Designing a minibinder against a BrnT family toxin

How can a small helical protein cover a hydrophobic patch while satisfying the polar groups around it? This site on a BrnT family toxin has strands bearing aliphatic and aromatic side chains, bordered by charged and hydrogen-bonding residues on loops and a helix.

Target sequence: MNIEELIWTPENEEHIAEHQVTPAEIEELFFEEGPYFRRGPGENLYHIYGCSGAGRFLFVVMIHLGRGKGYVVTARDMDKQERRLYGKRAKRSSRKEG

Starting binder, 81 residues: SDEISELLESTIKDIAQLMKSLGKEAGDEFIEAVQEGKISLSKVLKVAEKFASAAEEKGKKDIEEYMRAYVLVLRYLIKQL

Structure prediction before any mutation:
């Protein structure tokens, strides 16, 4: 998965704000730290695991819109199990090497 | 619009599958509307929002969150038409 741009609207910004997550933190995760992608339920939805620049462990749900564009639909802190599984794999994400 | 139409169709199918996982009644109503081939986008949104609320009342937080995510995607896709 190669995401070059995230689309932000008042609606999705408001949604992630419910978990005190900002677009800047998600942008850091995708374009500075390196995301770990997994397919979510259905055909369009992806789960993204990664860290903000400040080291906050985030779980992100995104819809791939095509043409390298993603639309973030929610984001929250990882739970304990997610942090455990992420701690090793995400340091070697395929996006960081590709 | 071909790309937008494909995303809309697959999103509606994903919503229908999510409804079936929580309860037959709400999922059956939605599936029936899809099978008739006449689903207004406002009706799809209304059904999805109603289902998200029902999932919240049943304490099915994961289902509620996915359904609200699909509502957001539908609203975005509608604006692209």
């Amino acid at each position: 998965m190669n995401i070059e741009e995230l689309i932000w609207t008042p609606e999705n910004e408001e949604h992630i704000a419910e978990h005190q997550v900002t677009p800047a933190e998600i942008e850091e995760l995708f374009f500075e730290e390196g995301p770990y992608f997994r397919r979510g339920p259905g055909e369009n939805l992806y789960h993204i695991y990664g860290c903000s620049g400040a080291g906050r462990f985030l779980f992100v749900v995104m819809i791939h819109l095509g043409r390298g564009k993603g639309y973030v639909v929610t984001a929250r802190d990882m739970d304990k199990q997610e942090r455990r599984l992420y701690g090793k794999r995400a340091k070697r994400s395929s996006r960081k090497e590709g | 619009s071909d790309e937008i139409s494909e995303l809309l169709e697959s999103t509606i199918k994903d919503i229908a599958q999510l409804m079936k996982s929580l309860g037959k009644e709400a999922g059956d109503e939605f599936i029936e509307a899809v099978q008739e081939g006449k689903i207004s986008l406002s009706k799809v949104l209304k059904v999805a929002e109603k289902f998200a609320s029902a999932a919240e009342e049943k304490g099915k937080k994961d289902i509620e969150e996915y359904m609200r995510a699909y509502v957001l995607v539908l609203r975005y896709l509608i604006k692209q038409l």

Nothing here is measured: structures and outcomes alike are computed predictions. Mutations are always in the binder, and each trial is compared with the best design so far, called the reference.

1. What do D to N at position 14 and R to M at position 68 do to affinity? D14, on helix 1, touches target G42 and hydrogen-bonds to the target's E43 backbone; R68, on helix 4, has no steady contact. Result: Predicted affinity is about unchanged, and the reference stays. N14 keeps the backbone bond, which apparently needs no charge.

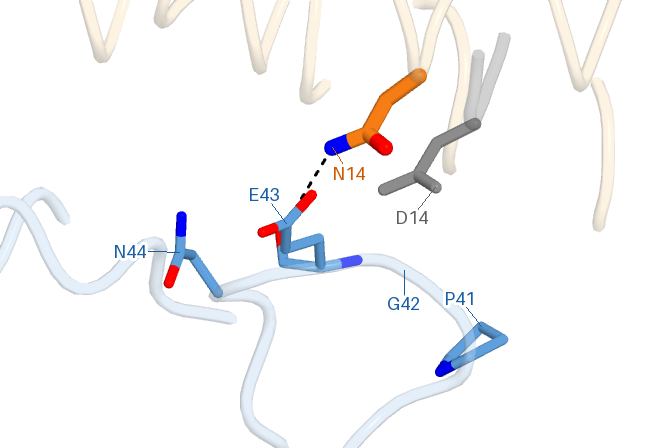
D to N at position 14 near target G42, E43 and N44, with the old side chain gray, the new one orange and target residues blue. The close-ups each come from a single predicted structure, whose polar contacts are dashed; a bond that most other predictions lack is treated as absent in the text.

2. Would S to Y at position 10, Y to T at 76 and K to R at 79 be a gain or a loss? S10 hydrogen-bonds to target N44, Y76 lies against target I7, T9, L65 and Y71, and K79 pairs with target E11. Result: A predicted loss. The binder cannot be placed reliably; removing the broad ring at 76 is one plausible cause.

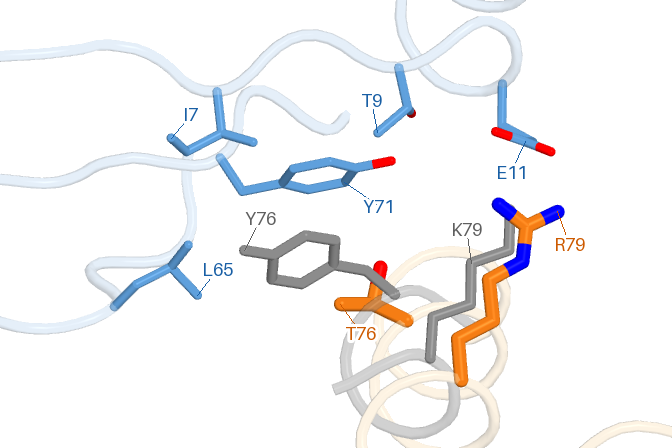
Y to T at 76 and K to R at 79, overlaid on the reference pose near target I7, T9, E11, L65 and Y71.

3. How does affinity change with E to L at position 3, where the glutamate grazes target R67? Result: Predicted affinity falls. The pose is uncertain, but an acid probably suits this basic neighbor better than leucine does.

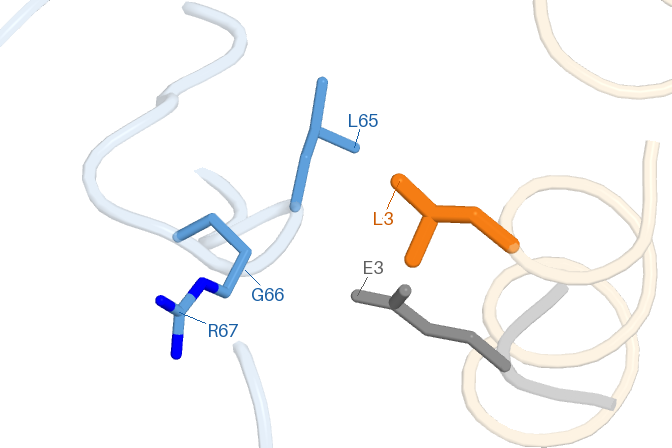
E to L at 3, near target L65, G66 and R67.

4. Would skipping T to N at position 11 mean missing a better binder? The threonine only brushes target N44. Result: Yes, predicted binding is far better, and this becomes the reference. N11 settles against target N44, binder D14 gains hydrogen bonds to that residue's backbone and side chain, and binder E3 meets target R67. One mutation seems to seat helix 1 more closely.

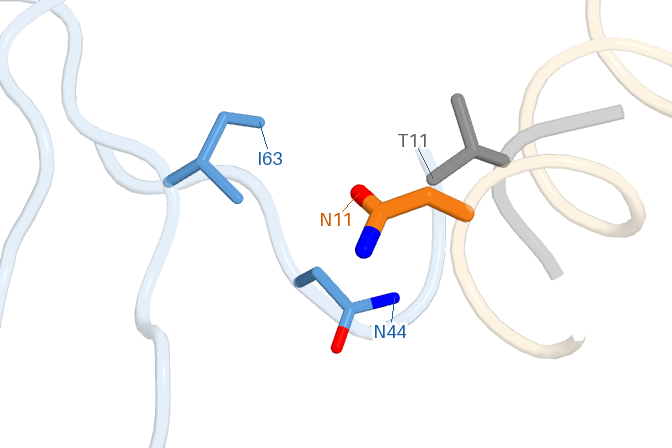
T to N at 11, near target N44 and I63.

5. What do L to Y at position 7, S to G at 10 and D to N at 14 do to affinity? L7 touches target L65, while S10 and D14 hydrogen-bond to target N44. Result: They lower predicted affinity sharply. Y7 reaches target L65 and G66, but binder positions 10, 11 and 14 all release target N44, which likely explains the cost.

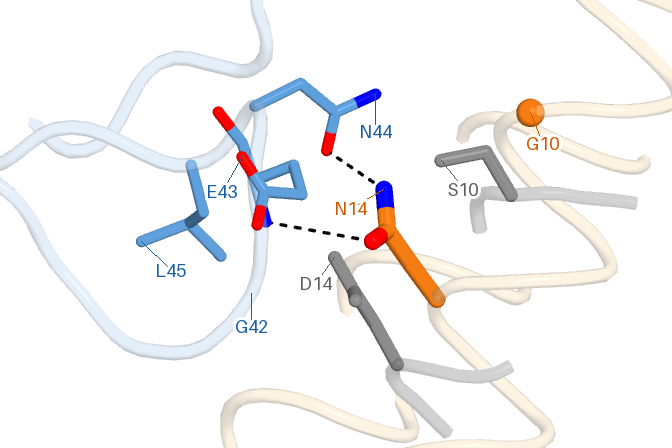
D to N at 14 and S to G at 10, near target G42 through L45.

6. Would S to T at position 10, A to Y at 69 and L to N at 72 help or hurt? S10 bonds to target N44, A69 touches target V73, and L72 covers target E11, N12, Y71 and V73. Result: They hurt predicted binding badly. No dependable pose emerges; crowding at 69 and lost hydrophobic surface at 72 are both possible causes.

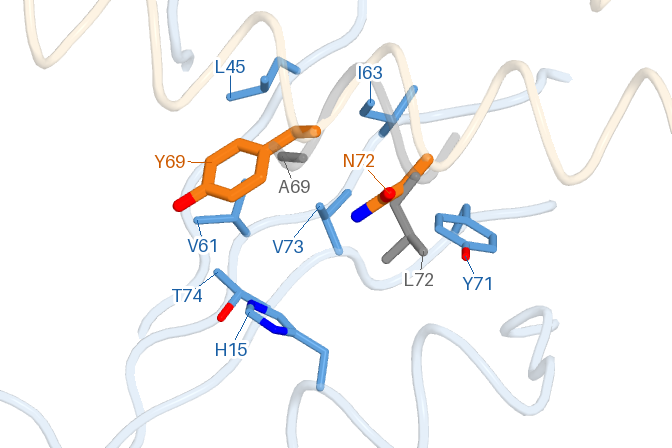
A to Y at 69 and L to N at 72, near target H15, I63, Y71 and V73.

7. How does affinity respond to Y to R at position 66 and Y to V at 76? Y66 contacts target P41, L45 and H47, and Y76 spans target I7, T9, L65 and Y71. Result: Predicted affinity falls steeply. As in trial 2, replacing Y76 accompanies an uncertain pose, suggesting that its ring matters, though R66 may contribute.

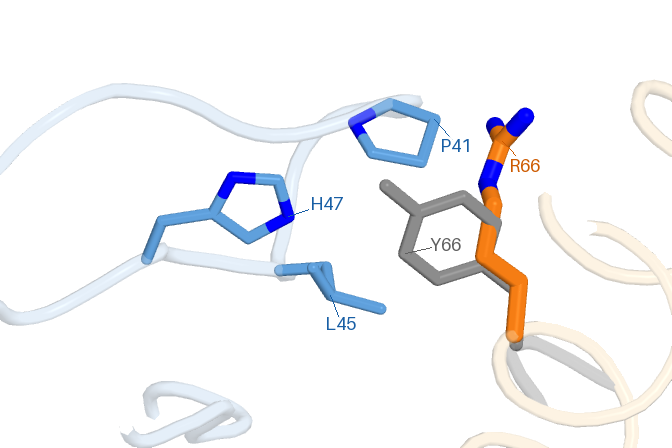
Y to R at 66, overlaid on the reference pose near target P41, L45 and H47.

8. Would we miss a better binder by dropping Y to L at position 66 with A to E at 69? Y66 touches target P41 and L45 and hydrogen-bonds to target H47; A69 meets target V73. Result: No, predicted binding declines. L66 retains only target P41, E69 lies against target V61, and helix 1 loses contacts. A carboxylate probably fits this nonpolar surface poorly.

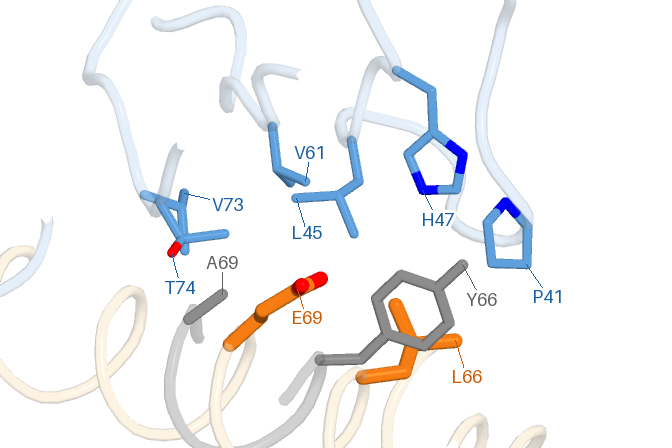
Y to L at 66 and A to E at 69, near target P41, H47, V61 and V73.

9. What do E to Q at position 3, L to Y at 7 and V to M at 73 do to affinity? E3 forms a salt bridge with target R67, L7 touches target L65, and binder V73 meets target I63 and Y71. Result: They lower predicted affinity greatly. Q3 loses the bridge, although binder E6 picks it up, and both Y7 and M73 contact target L65. Lost charge or added bulk could be responsible.

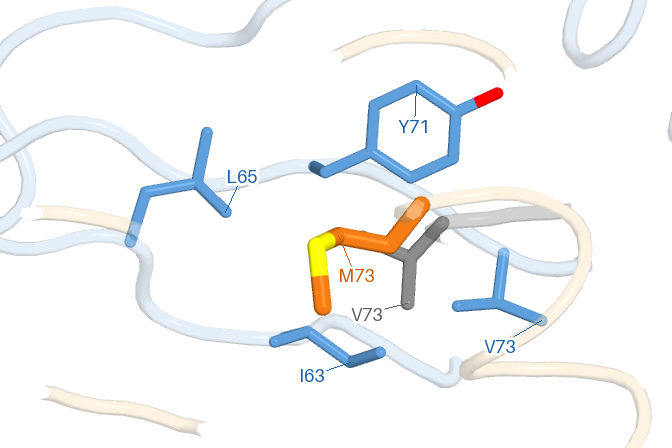
V to M at 73, near target I63, L65, Y71 and V73.

10. Are L to G at position 7, I to T at 63 and L to M at 72 a gain or a loss? L7 touches target L65, binder I63 has no steady partner, and L72 covers target E11, N12, Y71 and V73. Result: A predicted gain, and the new reference. G7 only skims target L65, which binder L77 now reaches; T63 stays free, and M72 touches target N12 and Y71. Binder E3 and E6 gain salt bridges to target K69 and R67, respectively. Less bulk at 7 may allow a closer approach, but no mutation is isolated.

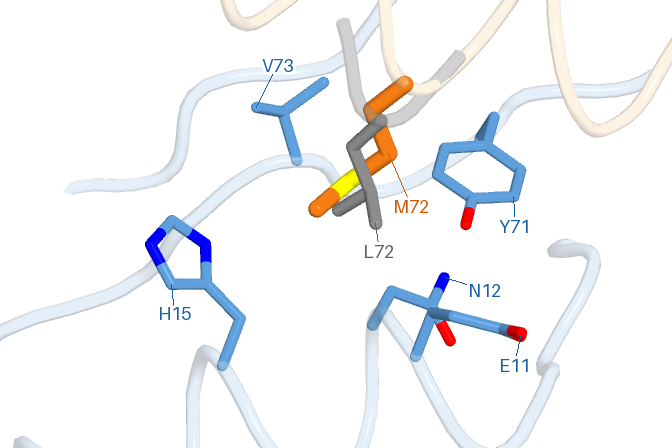
L to M at 72, near target E11, N12, H15, Y71 and V73.

11. How does affinity change with K to R at position 13, D to S at 14 and Q to S at 17? Only D14 has steady contacts, along target G42, E43 and N44. Result: Predicted affinity falls. R13 pairs with target E43, but S14 keeps only the bond to that residue's backbone. Serine seems too short to hold the whole loop.

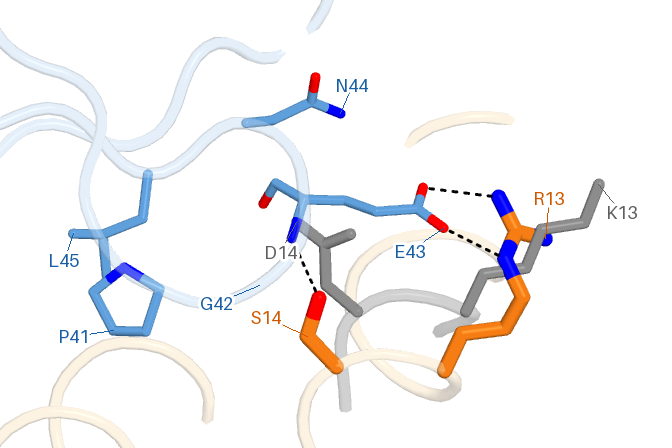
D to S at 14 and K to R at 13, near target P41 through L45.

12. Would omitting D to S at position 14 with I to E at 78 cost us a better binder? D14 grips target E43 and N44; I78 makes no lasting target contact. Result: No, predicted binding declines sharply. S14 still bonds to both residues, but its packing disappears, as do contacts from binder E6, N11 and L77. E78 has no steady target partner and might disturb the binder's own fold.

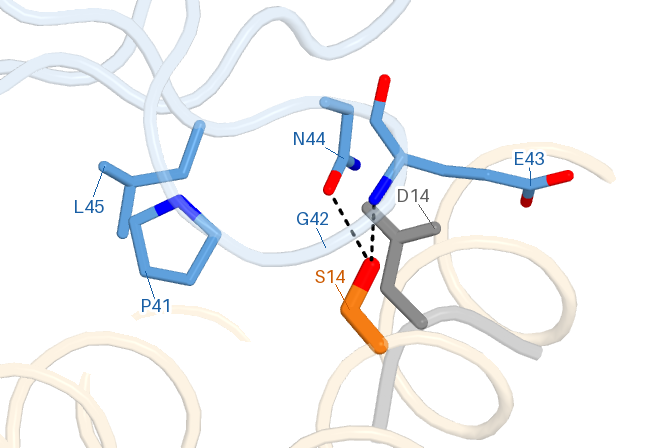
D to S at 14, near target P41 through L45.

13. What do E to M at position 9 and D to S at 14 do to affinity? E9 has no steady target partner, while D14 holds the same loop. Result: They lower predicted affinity. M9 remains unengaged and S14 merely grazes target N44, pointing again to the missing aspartate.

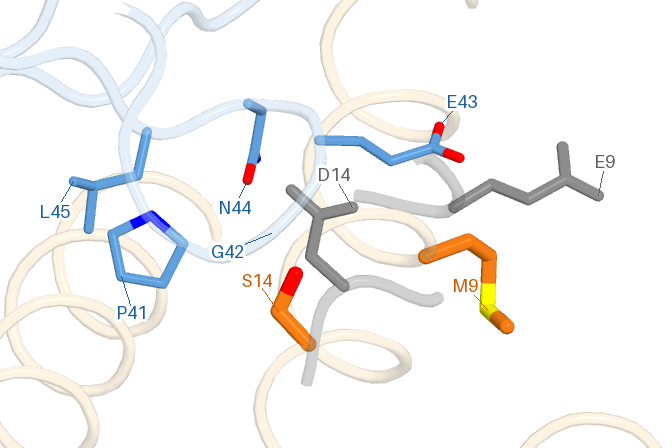
D to S at 14 and E to M at 9, near target P41 through L45.

14. Would S to E at position 21, Q to E at 35 and Y to A at 66 be a gain or a loss? Only Y66 steadily touches the target, at P41, L45 and H47. Result: Neither; predicted binding is about the same, and the reference stays. A66 keeps target P41, the glutamates stay free, and binder Y70 gains a bond to the target's L45 backbone. The ring at 66 looks dispensable, casting suspicion on E69 in trial 8.

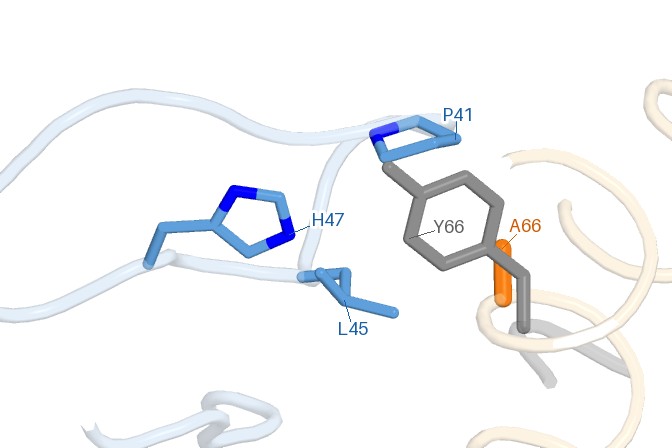
Y to A at 66, near target P41, L45 and H47.

15. How does affinity respond to S to L at position 10, D to S at 14 and Y to H at 70? S10 and D14 bond to target N44; Y70 bonds to the target's P41 backbone and touches its L45 and I63. Result: Predicted affinity falls. L10 and S14 lose the bonds to target N44, and H70 retains only target I63. A looser hold on the loop is the likely cause.

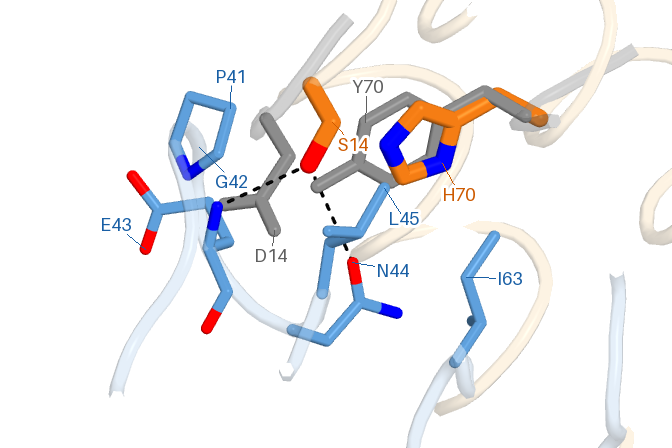
D to S at 14 and Y to H at 70, near target P41 through L45 and I63.

16. Would dropping K to R at position 13 with V to A at 73 mean missing a better binder? K13 has no steady contact; binder V73 rests against target I63, L65 and Y71. Result: Yes, predicted binding improves, and this becomes the reference. R13 finds no lasting partner and A73 touches only target I63, so these contacts do not explain the gain.

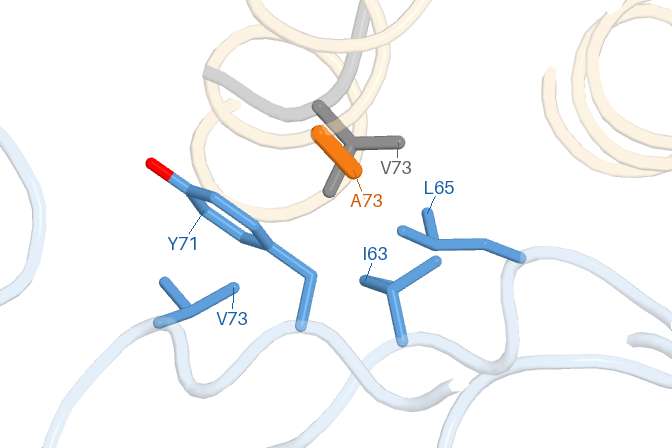
V to A at 73, near target I63, L65, Y71 and V73.

17. What do S to L at position 10, D to S at 14 and Y to H at 70 do to this reference's affinity? S10 and D14 still hold target N44, and Y70 meets target P41, L45 and I63. Result: They lower predicted affinity greatly. L10 rests on target N44, S14 only brushes the loop, and H70 keeps just target I63. Binder N11 also loses its contacts, so the polar network appears to unravel.

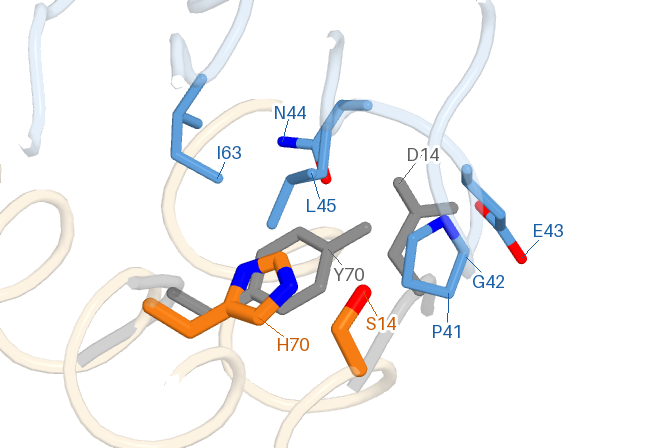
D to S at 14 and Y to H at 70, beside target P41 through L45 and I63.

The best design comes from trial 16 and is predicted to bind far better than the start. It carries forward G7, N11, R13, T63, M72 and A73.

Final sequence: SDEISEGLESNIRDIAQLMKSLGKEAGDEFIEAVQEGKISLSKVLKVAEKFASAAEEKGKKDTEEYMRAYVMALRYLIKQL

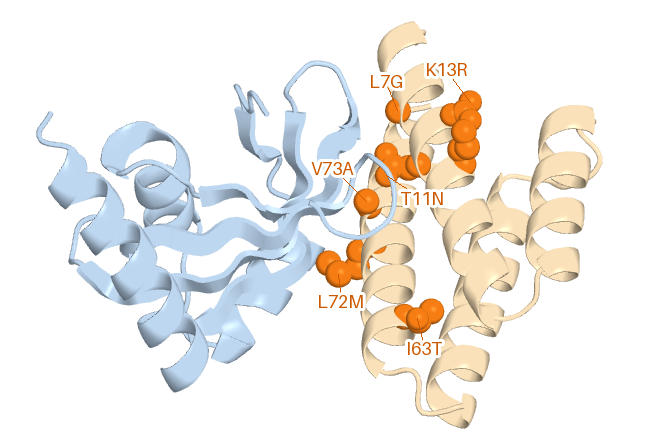
The final complex, with the target pale blue, the binder pale orange and side chains that differ from the start as orange spheres.

What, then, does this target want? On helix 1, the predictions favor serine at 10, asparagine at 11 and aspartate at 14 around target N44, with acids at 3 and 6 facing target K69 and R67. Only the gain from N11 is isolated by a single mutation. On helix 4, they favor tyrosines at 70 and 76 and hydrophobic residues at 72 and 77 over the target's strands, with alanines at 69 and 73. Binder R75 pairs with target E11, and position 66 appears to tolerate alanine.

The predictions disfavor serine at 14, losing the acid at 3, replacing Y70 or Y76, a polar residue at 72, and added bulk at 7, 10, 69 or 73, although most of these warnings rest on mutations made in combination.